# Editing a minibinder against the copper chaperone PCu(A)C

The target is the copper chaperone PCu(A)C from Pseudomonadota.

Target sequence: MKRHLALLVLPVLLGAAAPSPSATPQPSPANIHAANGWFRYLLPNIPAGGYMTLSNSGDSTTRLIGASSPACGTLMLHKTVNDGGTSTMEMVKSLTIPAHGQVSFAEGGYHLMCMKPKMKVGEKIGITLKFADGGDLLLLLPVYGPSGPSGA

Starting binder, 90 residues: DDDDEEEIAFFKEAMEEAYEELKDEFGLIPEAEVDEDDDLSAEERELIKKMKKSYRKVKDSDDAEEVEREYFRFIANLERFLELRARRRR

This is the structural model for those sequences.
């Protein structure tokens, strides 16, 4: 007596903006994906903020330890701190991305800071994210003005 | 040490460049009072006062941690100020 289990095709709900994982270059972290990435450009000589969602489909925790771009004099990881009604930013040396988890960069939380930005609204810039386990993730991200992508 | 001096110089230069944009775009002079500009909301006026305070602290400090902290405090307040200005133009 042979029983064949029907393969259930489980619908995978991925974020609509997520790129295909099959294009990840070696030696990049194969299990790390970025979605909804963008930069906010303000004025010349004013740092540009960078935002995205990073997801880890792997079984091991991964740590983001740095970033760079030819469009930035330096590209830093920051966290917005609001304590007692004062909004400041603190440099962050690393950010853990849990196994099977995600971290969203948001204006009130973690974000990238592009010092001395060389970018224009309506362009895309290339960035490199650097991970403690080795490998780099290359991204091409749109640039928006002060109101961000929604314009609201 | 040598890294602290480079960091201090970097952020002092970055602050001067950033404040020059504020002067060029909005006519905001570091020593001047802001009350004569009727085009500012109460929140915008508060942000300008905080930015001027941070500018003075960066200018007068030789402490790398204070210079970096106050520079990014200035940038956070400027970011909010520019967002508010952009929304009012609609």
């Amino acid at each position: 007596m042979k029983r064949h289990l029907a393969l259930l095709v489980l619908p995978v709900l991925l974020g609509a903006a997520a790129p295909s994982p099959s294009a990840t270059p070696q030696p990049s972290p194969a299990n790390i994906h970025a979605a909804n990435g963008w930069f906010r450009y303000l004025l010349p000589n004013i740092p540009a903020g960078g935002y995205m969602t990073l997801s880890n489909s792997g079984d091991s925790t991964t740590r983001l330890i740095g970033a760079s771009s030819p469009a930035c004099g330096t590209l830093m990881l920051h966290k917005t701190v609001n304590d007692g009604g004062t909004s400041t930013m603190e440099m962050v040396k690393s950010l853990t991305i849990p196994a099977h988890g995600q971290v969203s960069f948001a204006e009130g939380g973690y974000h990238l800071m592009c010092m001395k930005p060389k970018m224009k609204v309506g362009e895309k810039i290339g960035i490199t994210l650097k991970f403690a386990d080795g490998g780099d993730l290359l991204l091409l991200l749109p640039v928006y003005g002060p109101s961000g992508p929604s314009g609201a | 040490d040598d890294d602290d001096e480079e960091e201090i110089a970097f952020f002092k230069e970055a602050m001067e460049e950033a404040y020059e944009e504020l002067k060029d775009e909005f006519g905001l002079i570091p020593e001047a009072e802001v009350d004569e500009d009727d085009d500012l909301s109460a929140e915008e006026r508060e942000l300008i006062k905080k930015m001027k305070k941070s500018y003075r602290k960066v200018k007068d400090s030789d402490d790398a941690e204070e210079v970096e902290r106050e520079y990014f405090r200035f940038i956070a307040n400027l970011e909010r100020f520019l967002e508010l200005r952009a929304r009012r133009r609609r």

All structures and binding changes here are predictions from a computational model, not measurements.

## Round 1

The binder takes two edits, Ala14 to Asn in helix 1 and Glu83 to Lys in helix 3. Against the starting design, its predicted binding is better, and it becomes the baseline.

Glu83 sits near the target's Glu107, a pairing of like charges. Lys83 forms a salt bridge there instead and lies against target Arg40, although that brings two positive charges together. Asn14 grazes target Met115 and Lys116, where alanine has no steady contact. Relieving the acidic repulsion may help, but the two edits cannot be separated.

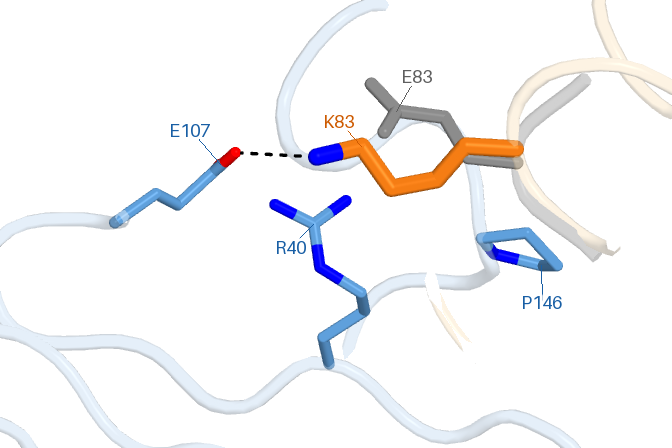
Binder Glu83 to Lys near target Arg40, Glu107 and Pro146, with the old side chain gray, the new one orange and target residues blue. These views use one predicted model apiece and draw its polar contacts as dashes; some don't hold up in repeat predictions, and the text doesn't count them.

## Round 2

I'd call Asp3 to Glu with Ile75 to Ser a heavy loser for predicted binding. The baseline stays.

Ile75, in helix 3, rests on target Pro47, while the smaller, polar serine only brushes Pro47 and Met113. Near the binder's N-terminus, Glu3 loses the hydrogen bond and packing that Asp3 has with target His4. Either loss could matter, though stripping nonpolar cover from the proline seems the likelier cost.

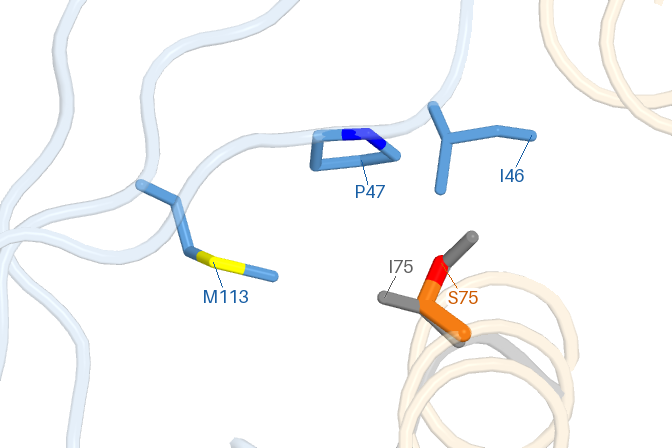
Binder Ile75 to Ser beside target Ile46, Pro47 and Met113.

## Round 3

Were the binder to take on Lys83 to Ile, the predicted result would be an improvement in binding. This edit is carried forward.

Isoleucine gives up the salt bridge to target Glu107, keeps the contact with Arg40 and adds one with Pro146. With an acid and a base both nearby on the target, either charge at binder position 83 meets a like charge. A nonpolar side chain plausibly does better by avoiding both repulsions while covering the proline ring.

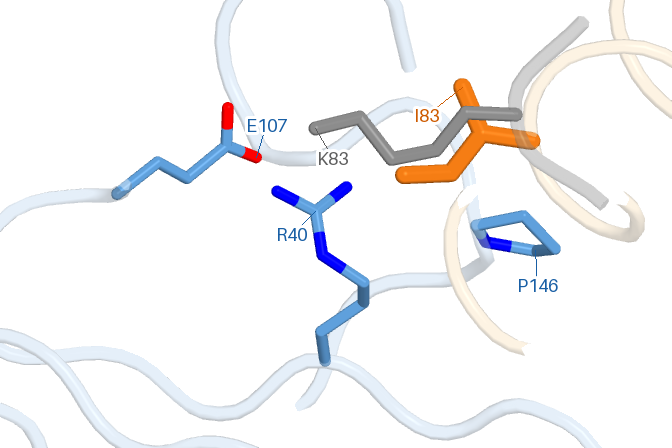
Binder Lys83 to Ile among target Arg40, Glu107 and Pro146.

## Round 4

Introduce Glu17 to Asn and what you get is no real shift in predicted binding, so the baseline keeps Glu17.

This helix 1 position touches target Asn45 with either side chain, but only glutamate forms a salt bridge with target Lys116. That bridge appears dispensable, as ion pairs often are when water competes for them.

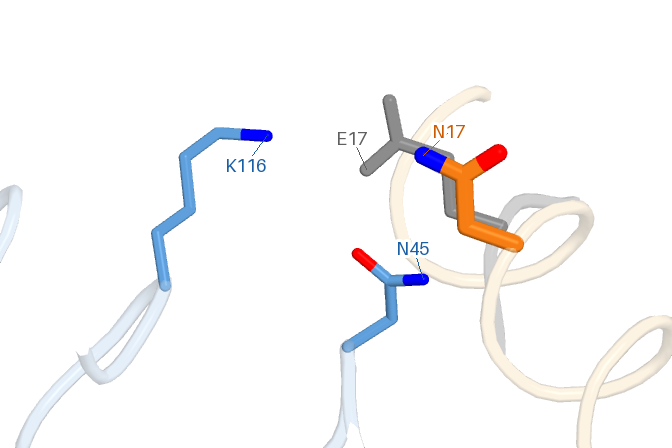
Binder Glu17 to Asn next to target Asn45 and Lys116.

## Round 5

If the binder is given Tyr71 to Ile and Ala76 to Phe, both in helix 3, it is expected to bind far worse. Neither edit is kept.

Tyr71 leans on target Met115, whereas Ile71 has no steady partner. Binder Phe72 also loses Met115, and binder Glu21 loses its hydrogen bond to target Asn45. Phe76 reaches target Thr80, Ser87, Thr88 and Met89, far more than alanine does, yet the pair still fares poorly. Aromatic rings pair well with methionine, so the lost ring at 71 is a reasonable suspect.

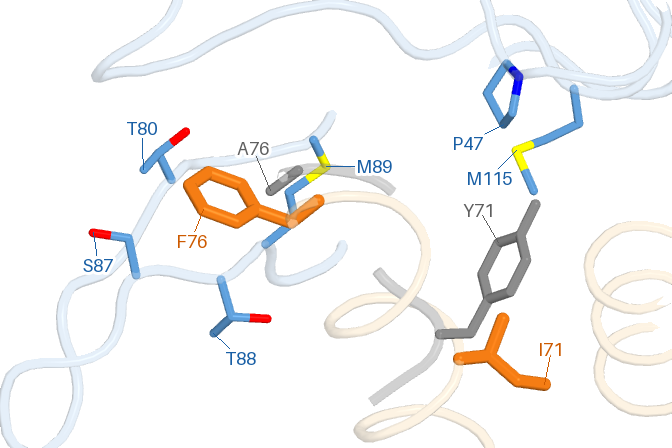
Binder Ala76 to Phe and Tyr71 to Ile, with target Pro47, Thr80, Ser87, Thr88, Met89 and Met115.

## Round 6

Arg69 to Leu and Glu79 to Leu, applied to helix 3, yield a looser binder in the prediction. The baseline is unchanged.

Leu69 retains the backbone hydrogen bond to target Thr88 and adds packing against it. Leu79 still meets target Leu42 but gives up glutamate's salt bridge and contact with Arg40. Losing that charge partner may explain the decline, although neither edit is tested alone.

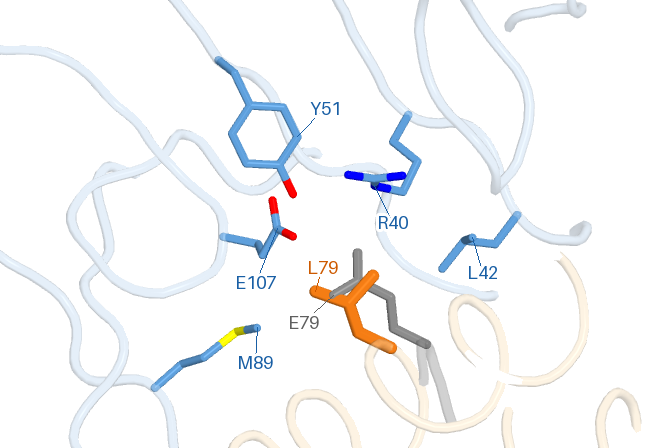
Binder Glu79 to Leu, with target Arg40, Leu42, Tyr51, Met89 and Glu107.

## Round 7

The variant with Arg69 to Thr and Leu78 to His is judged against the baseline. Its predicted binding is far worse, and it is set aside.

Thr69 preserves the backbone hydrogen bond to target Thr88, and His78, in the binder's helix 3, touches target Ile46 just as leucine does. These contacts do not explain so large a drop. A polar imidazole may be a poor neighbour for isoleucine, but the missing Arg69 side chain, also absent in round 6, could contribute.

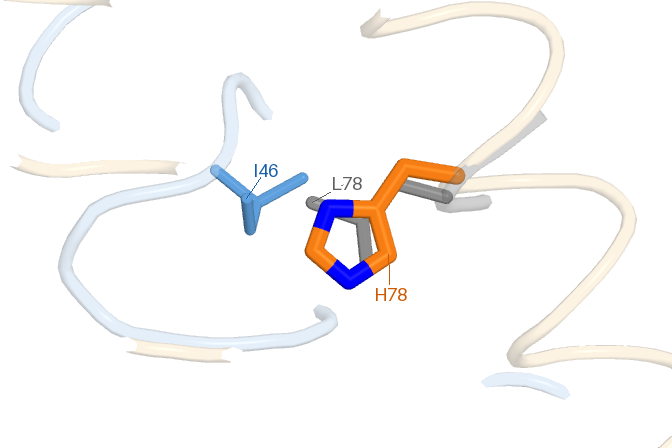
Binder Leu78 to His against target Ile46.

## Round 8

I'd call Glu21 to Phe a loser for predicted binding, and the baseline keeps its glutamate.

From helix 1, Glu21 lies against target Pro44 and hydrogen bonds to Asn45. Phenylalanine covers Leu43 and Pro44 on that loop but cannot make the bond. Other contacts slip too, including binder Glu25 with target Leu43 and binder Glu79 with target Arg40. The loop seems to favor a hydrogen bond acceptor here over extra nonpolar surface.

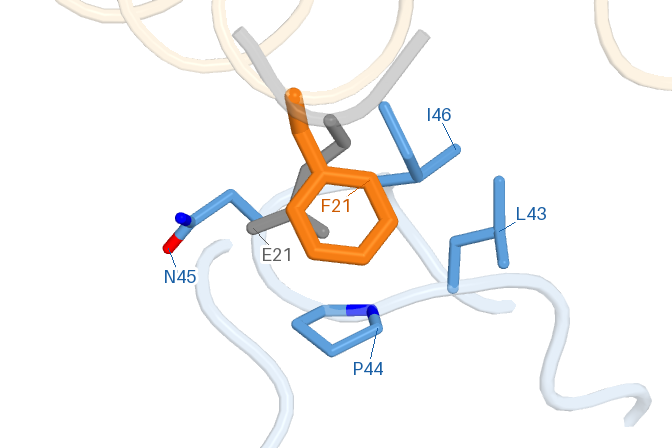
Binder Glu21 to Phe along target Leu43, Pro44, Asn45 and Ile46.

## Round 9

With Tyr71 to His and Leu82 to Ile, the modelled result is a loss of binding. Both edits are dropped.

Ile82, in helix 3, keeps leucine's contacts with target Leu42 and Leu43 and adds Pro146. His71 makes only glancing contact with target Met115, and binder Phe72 loses that methionine, as in round 5. The repeated pattern points toward position 71, where a smaller, more polar ring may be insufficient, though Ile82 cannot be cleared.

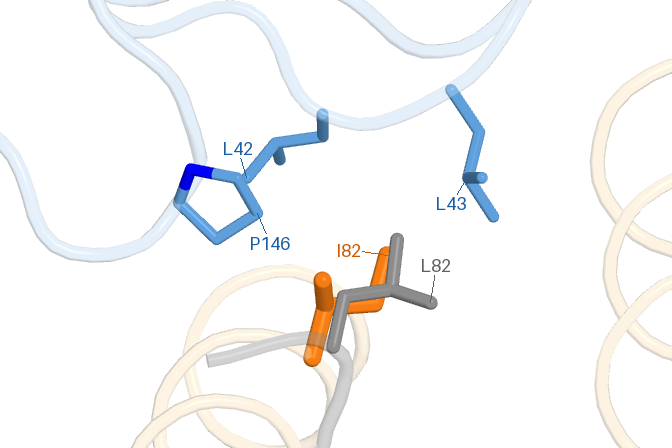
Binder Leu82 to Ile beside target Leu42, Leu43 and Pro146.

## Round 10

Introduce Glu17 to Trp with Phe72 to Leu and what you get is a decline in predicted binding. The baseline holds.

Trp17 lies against target Asn45 and Lys116 without a salt bridge, a loss that round 4 tolerates. In helix 3, Phe72 contacts target His78, Met89 and Met115, and leucine trades Met115 for Met113. This methionine-rich patch may prefer an aromatic ring. However, binder Glu21 also loses its bond to target Asn45, perhaps disturbed by the bulky tryptophan nearby.

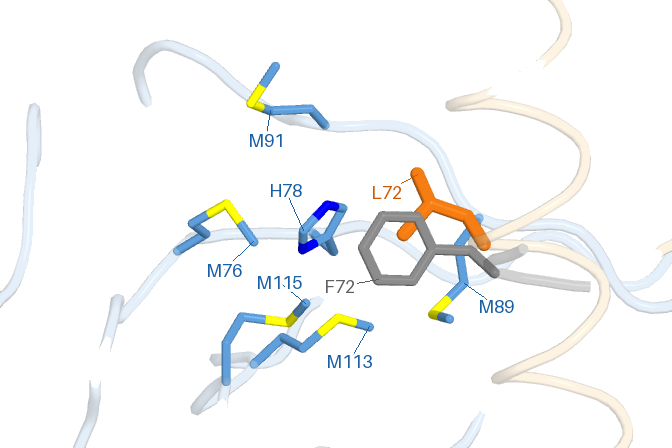
Binder Phe72 to Leu, with target Met76, His78, Met89, Met91, Met113 and Met115.

## Round 11

Given Phe72 to Trp and Leu78 to Val, the binder is expected to bind better. This variant becomes the baseline.

Trp72 keeps target His78, Met89 and Met115 and extends to Pro47, Met76 and Met113. The broad indole suits flexible, polarizable methionine side chains, which can settle around its faces. Val78 maintains a nonpolar contact with target Ile46. The gain comes even though binder Arg69 loses its bond to target Thr88 and binder Glu79 its packing with target Arg40. Tryptophan is the likelier source, but no variant isolates it.

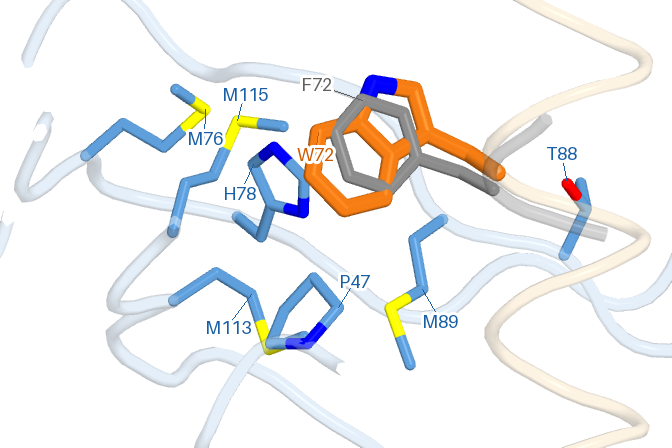
Binder Phe72 to Trp among target Pro47, Met76, His78, Thr88, Met89, Met113 and Met115.

## Round 12

Ala76 to Tyr yields a binder predicted to be equivalent to the baseline, so alanine stays.

Ala76 already touches target Met89. Tyrosine adds the neighbouring strand residues Ser87 and Thr88, while binder Trp72 loses target Met113, and these changes may cancel. A large ring evidently fits at 76, which strengthens the suspicion that Ile71 is the problem in round 5.

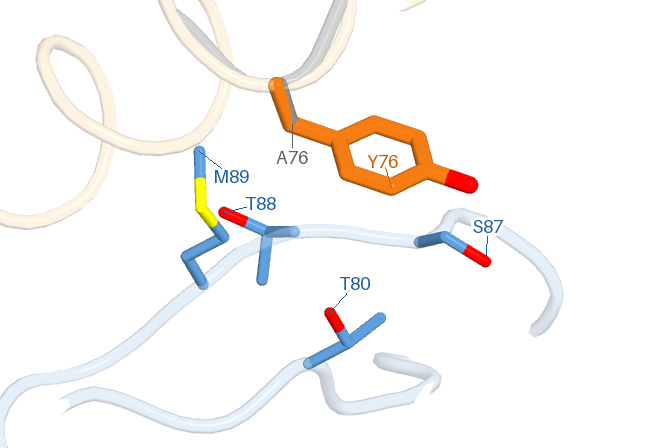
Binder Ala76 to Tyr near target Thr80, Ser87, Thr88 and Met89.

## Round 13

Glu21 to Arg and Tyr71 to Lys are assessed together against the baseline. Predicted binding is far worse, and neither is retained.

Arg21 stays on target Pro44 but lacks the hydrogen bond to Asn45. Lys71 finds no stable partner, and binder Phe10 and Asn14 also come away from target Met115, while binder Glu17 loses its bridge to target Lys116. Both edits remove features whose loss accompanies earlier declines, so both may contribute.

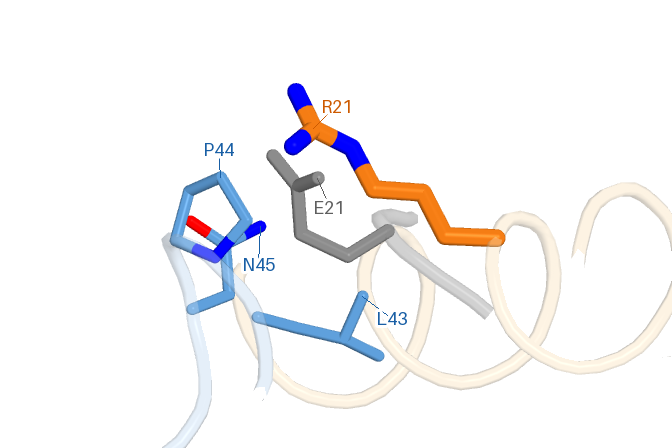
Binder Glu21 to Arg by target Leu43, Pro44 and Asn45.

## Round 14

I'd call Phe10 to Tyr with Tyr71 to Phe neutral for predicted binding. The baseline remains.

Both new rings, one in helix 1 and one in helix 3, keep their contact with target Met115. Unlike isoleucine, histidine and lysine, phenylalanine preserves that interaction at position 71. This suggests that the six-membered ring matters more than the hydroxyl.

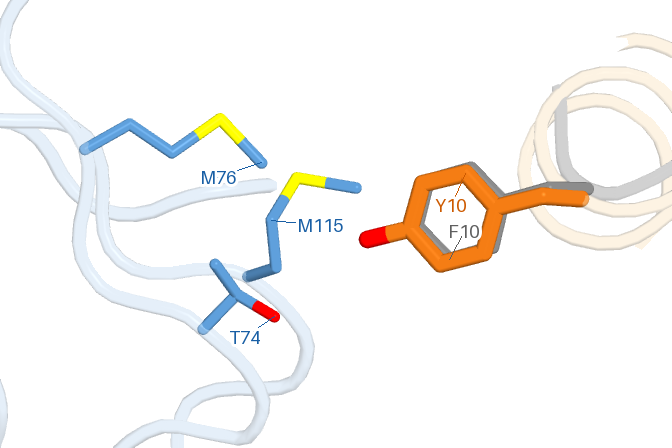
Binder Phe10 to Tyr, with target Thr74, Met76 and Met115.

## Round 15

Were the binder to take on Phe10 to Tyr alone, the prediction would be essentially no change in binding. Phe10 is retained.

Tyrosine meets target Met115 as phenylalanine does, and its hydroxyl gains no hydrogen bond to the target. Since this edit is neutral by itself, round 14 is unlikely to hide a gain and a loss that cancel.

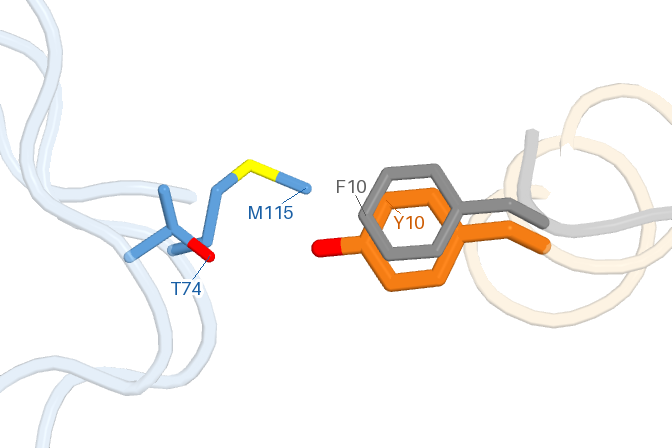
Binder Phe10 to Tyr beside target Thr74 and Met115.

## Round 16

Introduce Tyr71 to Phe with Arg73 to Ser and predicted binding stays about level. The baseline is kept.

Phe71 again rests against target Met115. In helix 3, Ser73 gives up arginine's salt bridge to target Asp83 and its packing with Thr86 and Thr88, keeping only the backbone hydrogen bond to Thr88. The arginine side chain therefore seems to add little despite its reach.

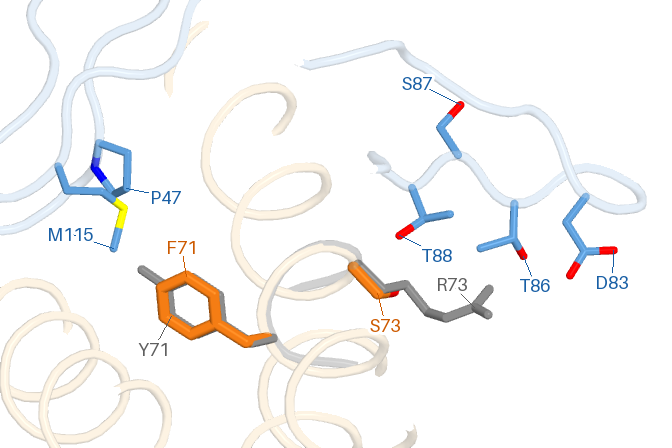
Binder Arg73 to Ser and Tyr71 to Phe, with target Pro47, Asp83, Thr86, Ser87, Thr88 and Met115.

## The best design and what the target favors

The best design is the round 11 baseline, which carries Ala14 to Asn, Phe72 to Trp, Leu78 to Val and Glu83 to Ile. It is predicted to bind far better than the start, with a confidently modelled interface.

Final binder: DDDDEEEIAFFKENMEEAYEELKDEFGLIPEAEVDEDDDLSAEERELIKKMKKSYRKVKDSDDAEEVEREYWRFIANVERFLILRARRRR

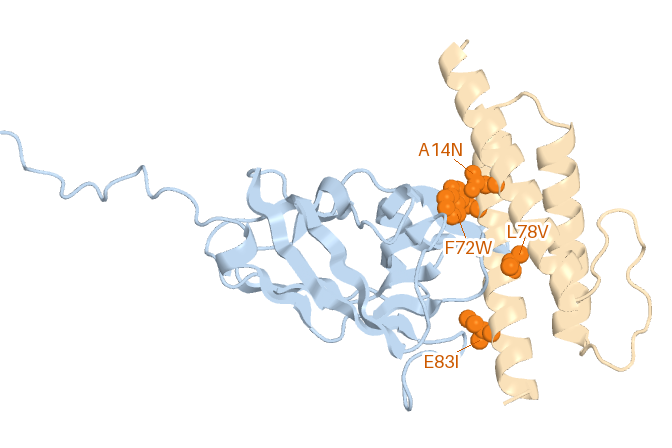
The final complex, with the target pale blue, the binder pale orange and side chains that differ from the start as orange spheres.

The predictions favor aromatic rings against the target's methionines: tryptophan at binder position 72, and tyrosine or phenylalanine at 10 and 71 beside Met115. Along the target loop from Leu42 to Pro47, they favor the binder's nonpolar Ile75, Val78 and Leu82, with Glu21 hydrogen bonding to target Asn45. Near target Arg40, binder position 83 does best with uncharged isoleucine, and Glu79 seems worth keeping.

The salt bridges from binder positions 17 and 73 appear optional, and extra bulk at 76 brings no predicted gain. The predictions argue against replacing Glu21 with phenylalanine. Less firmly, because the evidence comes from paired edits, they disfavor polar residues at binder positions 75 and 78, leucine at 72, and isoleucine, histidine or lysine at 71.